The target is a BTB domain-containing protein from Pleosporales.

Target sequence: MASNFLTLDVSGRKFRCSKAVLSTSPYFENLFARWEDSADRQVDGSYLIDADPDVFKHLLDFMRRPARFPLYWNREEGFDYLLYSKLEAEADYFMLEDLRDWIQEKKYLEVVEMRQVIHENKEAWEHCSGTSYLQHFILKGAIGGHGSTQIQAPDRLVTIETEISFDHEVLINNRA

Starting binder sequence: MKIKVLEEGDNYIVVELEYDSGSTIEFKVSLEEDGSLKTKILDVEFPEGSTINDFDAVDLVSAFAAERILRRR

Here is the predicted structure of the unmutated complex.
């Protein structure tokens, strides 16, 4: 029985994966044609790959289940820009062109939409639910003039209600 | 942190936030017909190996844009 699984050594971290999964990358498909004669095969039978294993695991997740590939965003930090930058470079290296292009074109930014409702009176803050949150500030009254007379408009308490929503049609996992 | 207005129209503003690290985030804030604002991140650039937390950036941009829009009314 021939094994359809192999072990990659990604800079000291081992990943066991199937040839079928790796074949979605032309980089690995070309390596399969050379692995019978490859100098990259180590004594323990693993194949040496020079890449960041923390980034590589995300690429492997994409190759395994592209329809489940997540958005790297959370409310506290926003987008994980450093991870996206590293993913772009590694996706380019491993010839995962759809993922590379989606990141390079910054399509992930389009997934998150923010809608803000401005409330200029205190009584508007009785509800806040779901993905919305509140912030507030004082809009200082302007000084206006008419002839030689100056009038200061009153200060206004302004509350901004921000609602965050996601456009799932832009996610890379929604590609046909 | 510096805020720079890249473009301003009747119902929208495009702003760039520049961090001390040299990272930038570009936003577009649009006034909708119902009086709400729609905010989108248009672009992000940052030095190699750096990152930013854009949650605070959204709060600053939304307050900045709201103030400019409210003063025009």
């Amino acid at each position: 029985m021939a094994s359809n699984f192999l072990t990659l050594d990604v800079s000291g971290r081992k990943f066991r994966c199937s040839k079928a999964v790796l074949s979605t990358s032309p980089y690995f498909e070309n390596l399969f044609a050379r692995w019978e004669d490859s100098a990259d095969r180590q004594v323990d039978g693993s194949y040496l790959i020079d890449a960041d294993p923390d980034v590589f695991k995300h690429l492997l997740d994409f190759m395994r289940r592209p329809a489940r590939f997540p958005l790297y965003w959370n409310r506290e930090e926003g987008f994980d820009y450093l991870l996206y930058s590293k993913l772009e470079a590694e996706a380019d290296y491993f010839m995962l062109e759809d993922l590379r292009d989606w990141i390079q074109e910054k399509k992930y930014l389009e997934v998150v939409e923010m809608r803000q409702v401005i409330h200029e009176n205190k009584e508007a803050w009785e509800h806040c639910s779901g993905t919305s949150y509140l912030q507030h500030f004082i809009l200082k009254g302007a000084i206006g003039g008419h002839g030689s007379t100056q009038i200061q408009a009153p200060d206004r308490l302004v509350t901004i209600e921000t609602e965050i929503s996601f456009d799932h049609e832009v996610l890379i996992n929604n590609r046909a | 942190m510096k805020i720079k207005v890249l473009e301003e129209g009747d119902n929208y503003i495009v702003v760039e936030l520049e961090y001390d690290s040299g990272s930038t985030i570009e936003f577009k804030v649009s006034l909708e017909e119902d009086g709400s604002l729609k905010t989108k991140i248009l672009d992000v650039e940052f030095p190699e190996g750096s990152t930013i937390n854009d949650f605070d950036a959204v709060d600053l941009v939304s307050a900045f844009a709201a103030e400019r829009i409210l003063r025009r009314r």

All structures and binding effects here are computed estimates that experiments would have to confirm.

## Variant 1: Val44Glu

Is Val44Glu, in the binder's fourth strand, a predicted upgrade over the parent sequence (the best design so far)?

Result: No, it's a downgrade. Valine packs against target Tyr81, Lys106 and Leu109. Glutamate keeps Tyr81, forms a salt bridge with Lys106 and hydrogen-bonds to Tyr108, but loses Leu109. The polar gains probably cannot repay placing a charge in a partly hydrophobic patch.

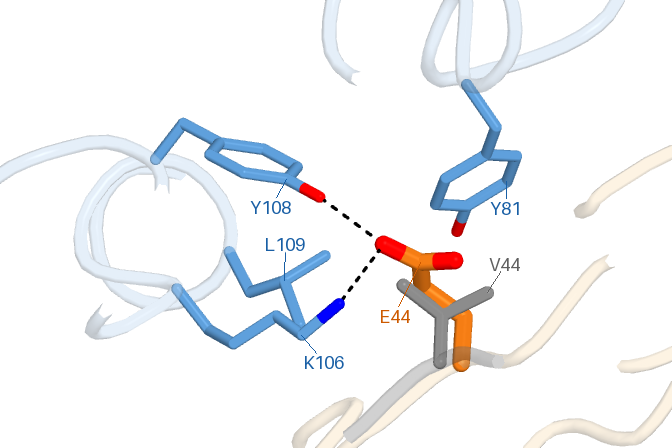
Val44Glu beside target Tyr81, Lys106, Tyr108 and Leu109, with the old side chain gray, the new one orange and target residues blue. In every panel, a dashed line is a polar contact in that particular model; the text goes by what most predictions agree on, which may be fewer bonds.

## Variant 2: Lys40His

Would Lys40His, in the same strand, hurt the binder's predicted grip?

Result: No, it should hold steady. Lysine hydrogen-bonds to the backbone of target Glu110, whereas histidine rests against Glu113, an apparently even trade.

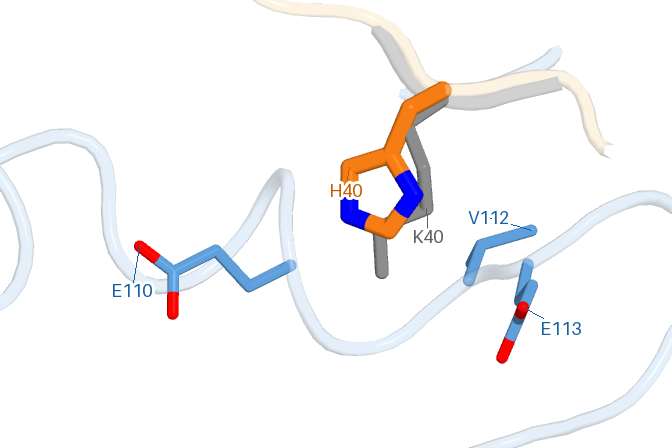
Lys40His beside target Glu110, Val112 and Glu113.

## Variant 3: Lys40Tyr

Is Lys40Tyr predicted to bind less well than the parent sequence?

Result: No, about as well. Tyrosine gives up the bond to target Glu110 and finds no lasting partner, suggesting that this bond contributes little.

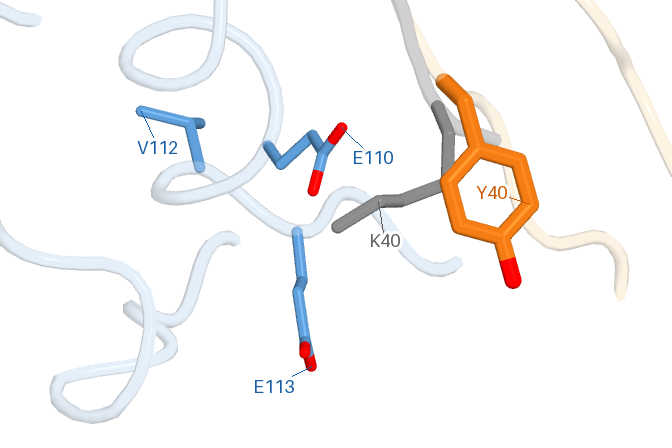
Lys40Tyr beside target Glu110, Val112 and Glu113.

## Variant 4: Leu70Lys

Is Leu70Lys, in the binder's helix, beneficial, detrimental or neutral for predicted binding?

Result: Neutral. Hydrophobic contact with target Leu139 and Val158 gives way to a salt bridge with Glu120. The binder also shifts, rearranging contacts along its helix, so the balance may reflect more than this exchange.

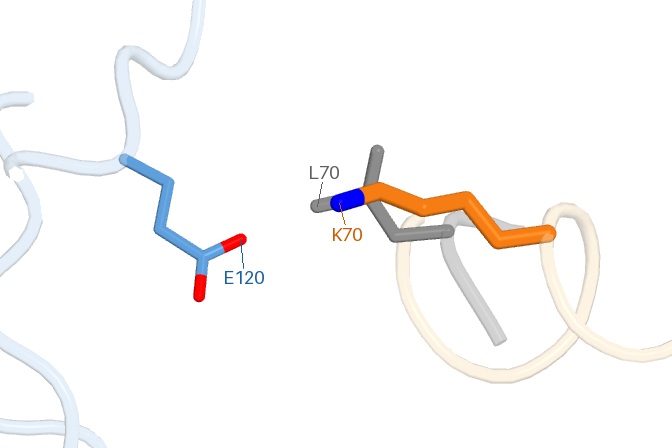
Leu70Lys beside target Glu120, with the old binder laid onto the new pose.

## Variant 5: Leu37Val

Is there any predicted binding penalty from Leu37Val, in the fourth strand?

Result: None, and no bonus either. Both residues pair with the backbone of target Gln116 and touch Ile118, so the smaller hydrophobic side chain seems sufficient.

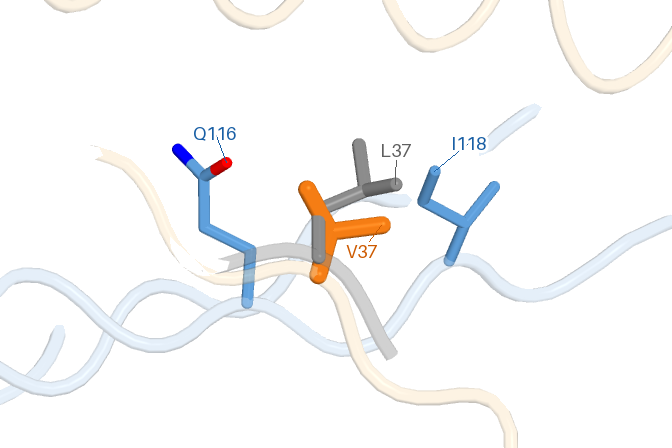
Leu37Val beside target Gln116 and Ile118.

## Variant 6: Lys40Arg

Is Lys40Arg a predicted upgrade over the parent sequence?

Result: No, it's a sideways move. Arginine keeps the positive charge but loses the bond to target Glu110, only grazing Glu113 and Met114. Like histidine and tyrosine, it points to a tolerant position.

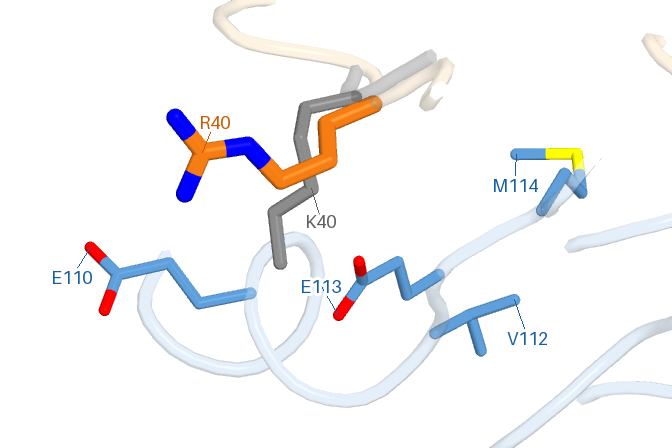
Lys40Arg beside target Glu110, Val112, Glu113 and Met114.

## Variant 7: Phe64Tyr

Would Phe64Tyr, in the helix, weaken the binder's modelled grip?

Result: No, it would improve it. Neither ring makes steady contact with the target, and binder Lys40 loses its bond to target Glu110, so the contacts do not explain the gain. Phe64Tyr joins the parent sequence.

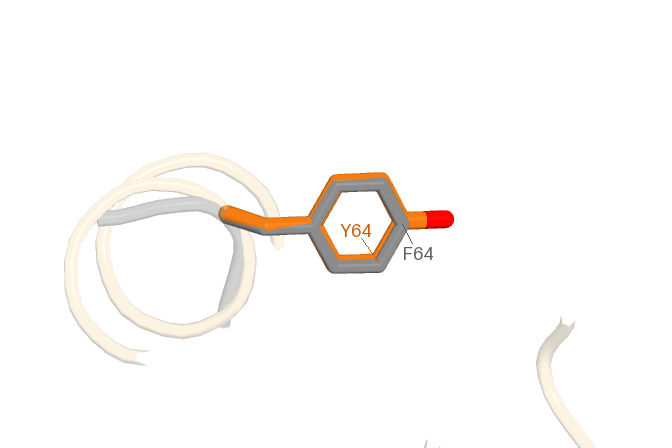
Phe64Tyr, with no target residue close enough to draw.

## Variant 8: Ala66Ser

Is the helix variant Ala66Ser expected to bind less well than the parent sequence?

Result: Yes, less well. Alanine lightly brushes target Ile118, Phe137 and Ile160. Serine packs against Ile118 and hydrogen-bonds to Arg156, but the binder shifts and its Asp54 loses contact with target Glu77 and Gly78. A hydroxyl may fit poorly in this hydrophobic spot.

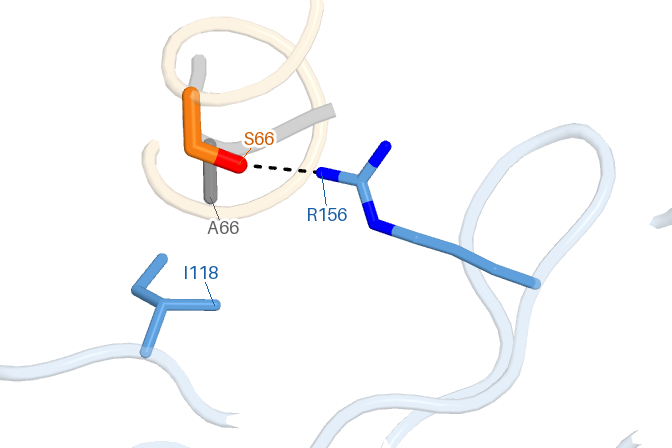
Ala66Ser beside target Ile118 and Arg156, with the old binder laid onto the new pose.

## Variant 9: Glu67Leu

Which label fits the predicted effect of Glu67Leu, the next helix position: beneficial, detrimental or neutral?

Result: Detrimental. Both side chains lie against target Leu139, so the more hydrophobic one gains no new partner. Meanwhile binder Leu70 loses Leu139, and binder Asp54 loses target Glu77 and Gly78. The cost may therefore be indirect.

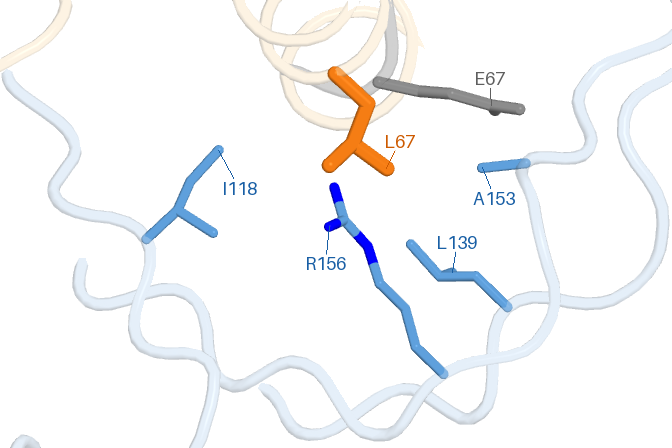
Glu67Leu beside target Ile118, Leu139, Ala153 and Arg156, with the old binder laid onto the new pose.

## Variant 10: Asp54Asn

Does Asp54Asn, at the start of the helix, carry a predicted binding penalty?

Result: Yes, a penalty. Aspartate makes a backbone-to-backbone hydrogen bond with target Glu77, packs against Gly78 and Tyr81, and hydrogen-bonds to Tyr81. Asparagine retains only the Tyr81 contacts. Though similar in size, the neutral amide seems less able to hold the helix against this target loop.

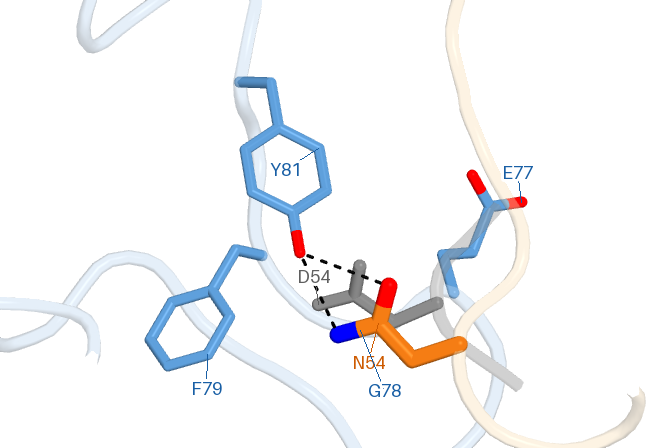
Asp54Asn beside target Glu77, Gly78, Phe79 and Tyr81.

## Variant 11: Asp34Gln

Is Asp34Gln, in the loop before the fourth strand, an upgrade for predicted binding?

Result: No, it's a large downgrade. Aspartate forms a salt bridge with target Arg115, which uncharged glutamine cannot reproduce. The variant cannot be placed reliably on the target, so its contacts are unknown, but the missing charge pair is a plausible cause.

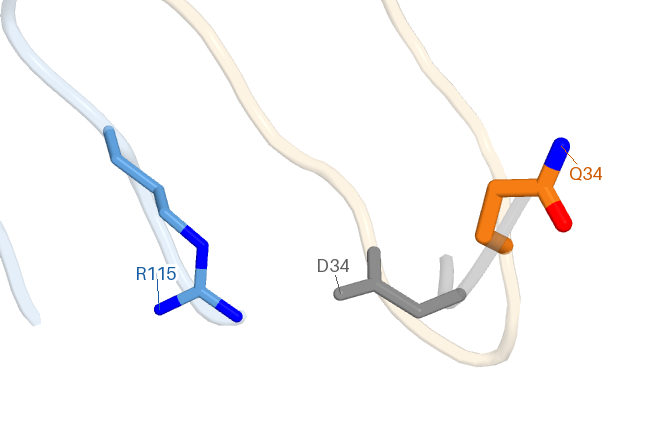
Asp34Gln beside target Arg115, with the variant laid onto the earlier design's pose.

## Variant 12: Ser36Leu

Would Ser36Leu, in the fourth strand, hurt the predicted grip?

Result: Yes, it would weaken it. Serine lies against target Arg115 and hydrogen-bonds to it. Leucine has no hydroxyl and touches Val117 instead. Together with Asp34Gln, this suggests that Arg115 needs polar partners.

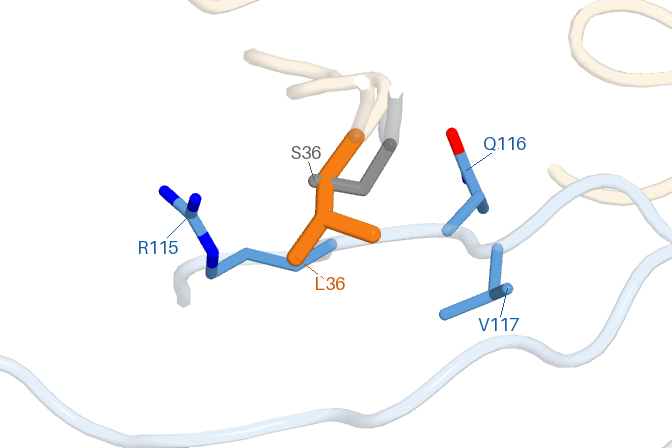
Ser36Leu beside target Arg115, Gln116 and Val117.

## Variant 13: Asp54Glu

Is Asp54Glu modelled to bind less well than the parent sequence?

Result: Yes, less well. Glutamate keeps the contacts with target Gly78 and Tyr81, and both packs against Phe79 and hydrogen-bonds to its backbone. Like asparagine, however, it loses the backbone bond to Glu77. The site appears to need aspartate's charge and short reach together.

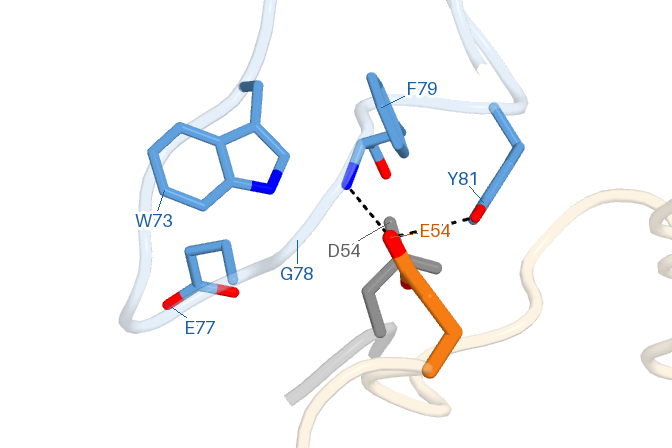
Asp54Glu beside target Trp73, Glu77, Gly78, Phe79 and Tyr81.

## Variant 14: Ser62His

Is the mid-helix edit Ser62His predicted to be beneficial, detrimental or neutral?

Result: Strongly detrimental. Serine packs against target Gln116, and histidine adds a hydrogen bond to it. Yet binder Glu45, Asp59 and Leu70 lose their contacts with target Lys106, Tyr133 and Leu139, respectively. The bulky ring probably disturbs the helix's close fit.

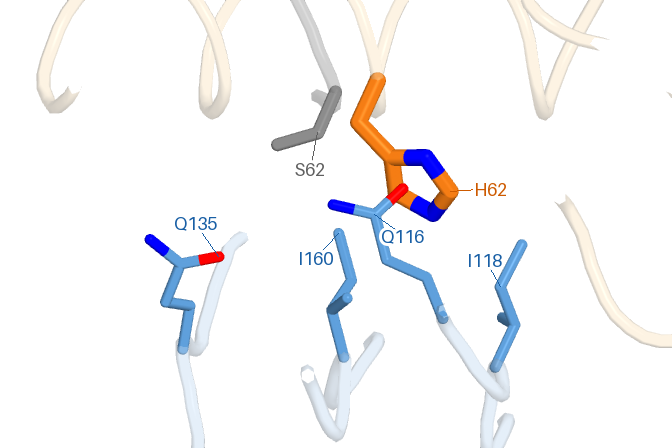
Ser62His beside target Gln116, Ile118, Gln135 and Ile160.

## Variant 15: Ile25Gln

Is any binding penalty predicted for Ile25Gln, in the binder's third strand?

Result: None; it's a bonus. Isoleucine has no steady target contact, while glutamine's longer, polar side chain hydrogen-bonds to target Tyr81. Binder Phe46 and Phe55 also pick up target Leu82 and Trp73, respectively. These gains apparently outweigh losses that include the salt bridges from binder Asp43 and Glu45 to target Lys106. Ile25Gln joins the parent sequence.

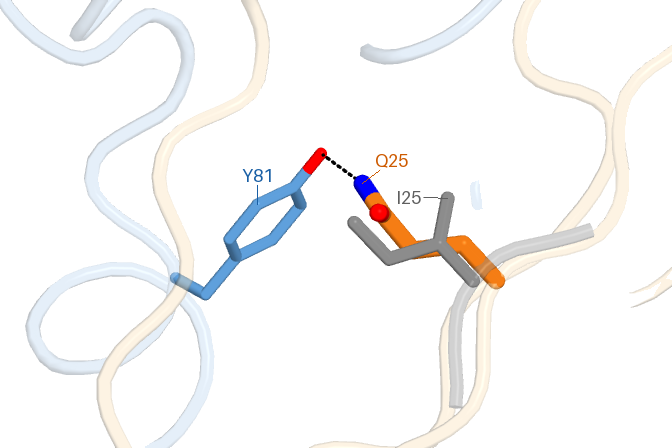
Ile25Gln beside target Tyr81.

## Variant 16: Phe46Tyr

Is Phe46Tyr, in the loop after the fourth strand, a predicted upgrade?

Result: No, it's a sideways move. Either ring packs against target Tyr81 and Leu82, and the added hydroxyl finds no target bond. Phenylalanine stays.

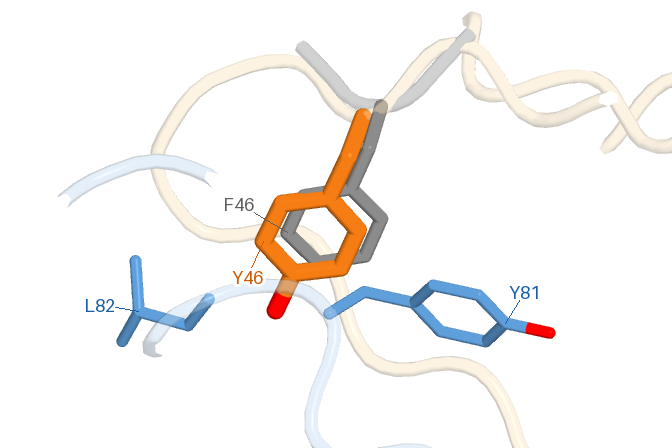
Phe46Tyr beside target Tyr81 and Leu82.

## What this target wants

The best design carries Phe64Tyr and Ile25Gln. It is predicted to bind far better than the starting binder, with a confidently modelled interface.

Final binder sequence: MKIKVLEEGDNYIVVELEYDSGSTQEFKVSLEEDGSLKTKILDVEFPEGSTINDFDAVDLVSAYAAERILRRR

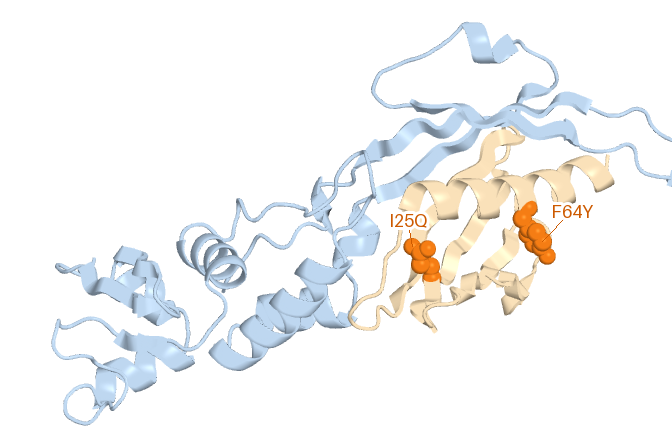
The final complex, with the target pale blue, the binder pale orange and the side chains that differ from the start as orange spheres.

The predictions favor a binder strand that pairs, through Leu37 and Thr39, with the backbone of target Gln116 and Met114. Beside it, target Arg115 prefers an acid at binder position 34 and a small hydrogen-bonding residue at 36. Around target Tyr81, the favored binder residues are glutamine at 25, hydrophobic valine at 44, an aromatic ring at 46 and, specifically, aspartate at 54.

Along the binder's helix, which lies across target Gln116, Ile118, Phe137 and Leu139, the models favor small serine at 62 and small, nonpolar alanine at 66. Glutamate at 67 and tyrosine at 64 are also preferred, for less clear reasons. Binder positions 37, 40 and 70 tolerate the replacements tried.

The predictions argue against removing Arg115's polar partners, replacing binder Asp54 even conservatively, or putting charge at 44, bulk at 62 or a hydroxyl at 66. A new hydrogen bond or salt bridge seems worthwhile only when the surrounding fit survives.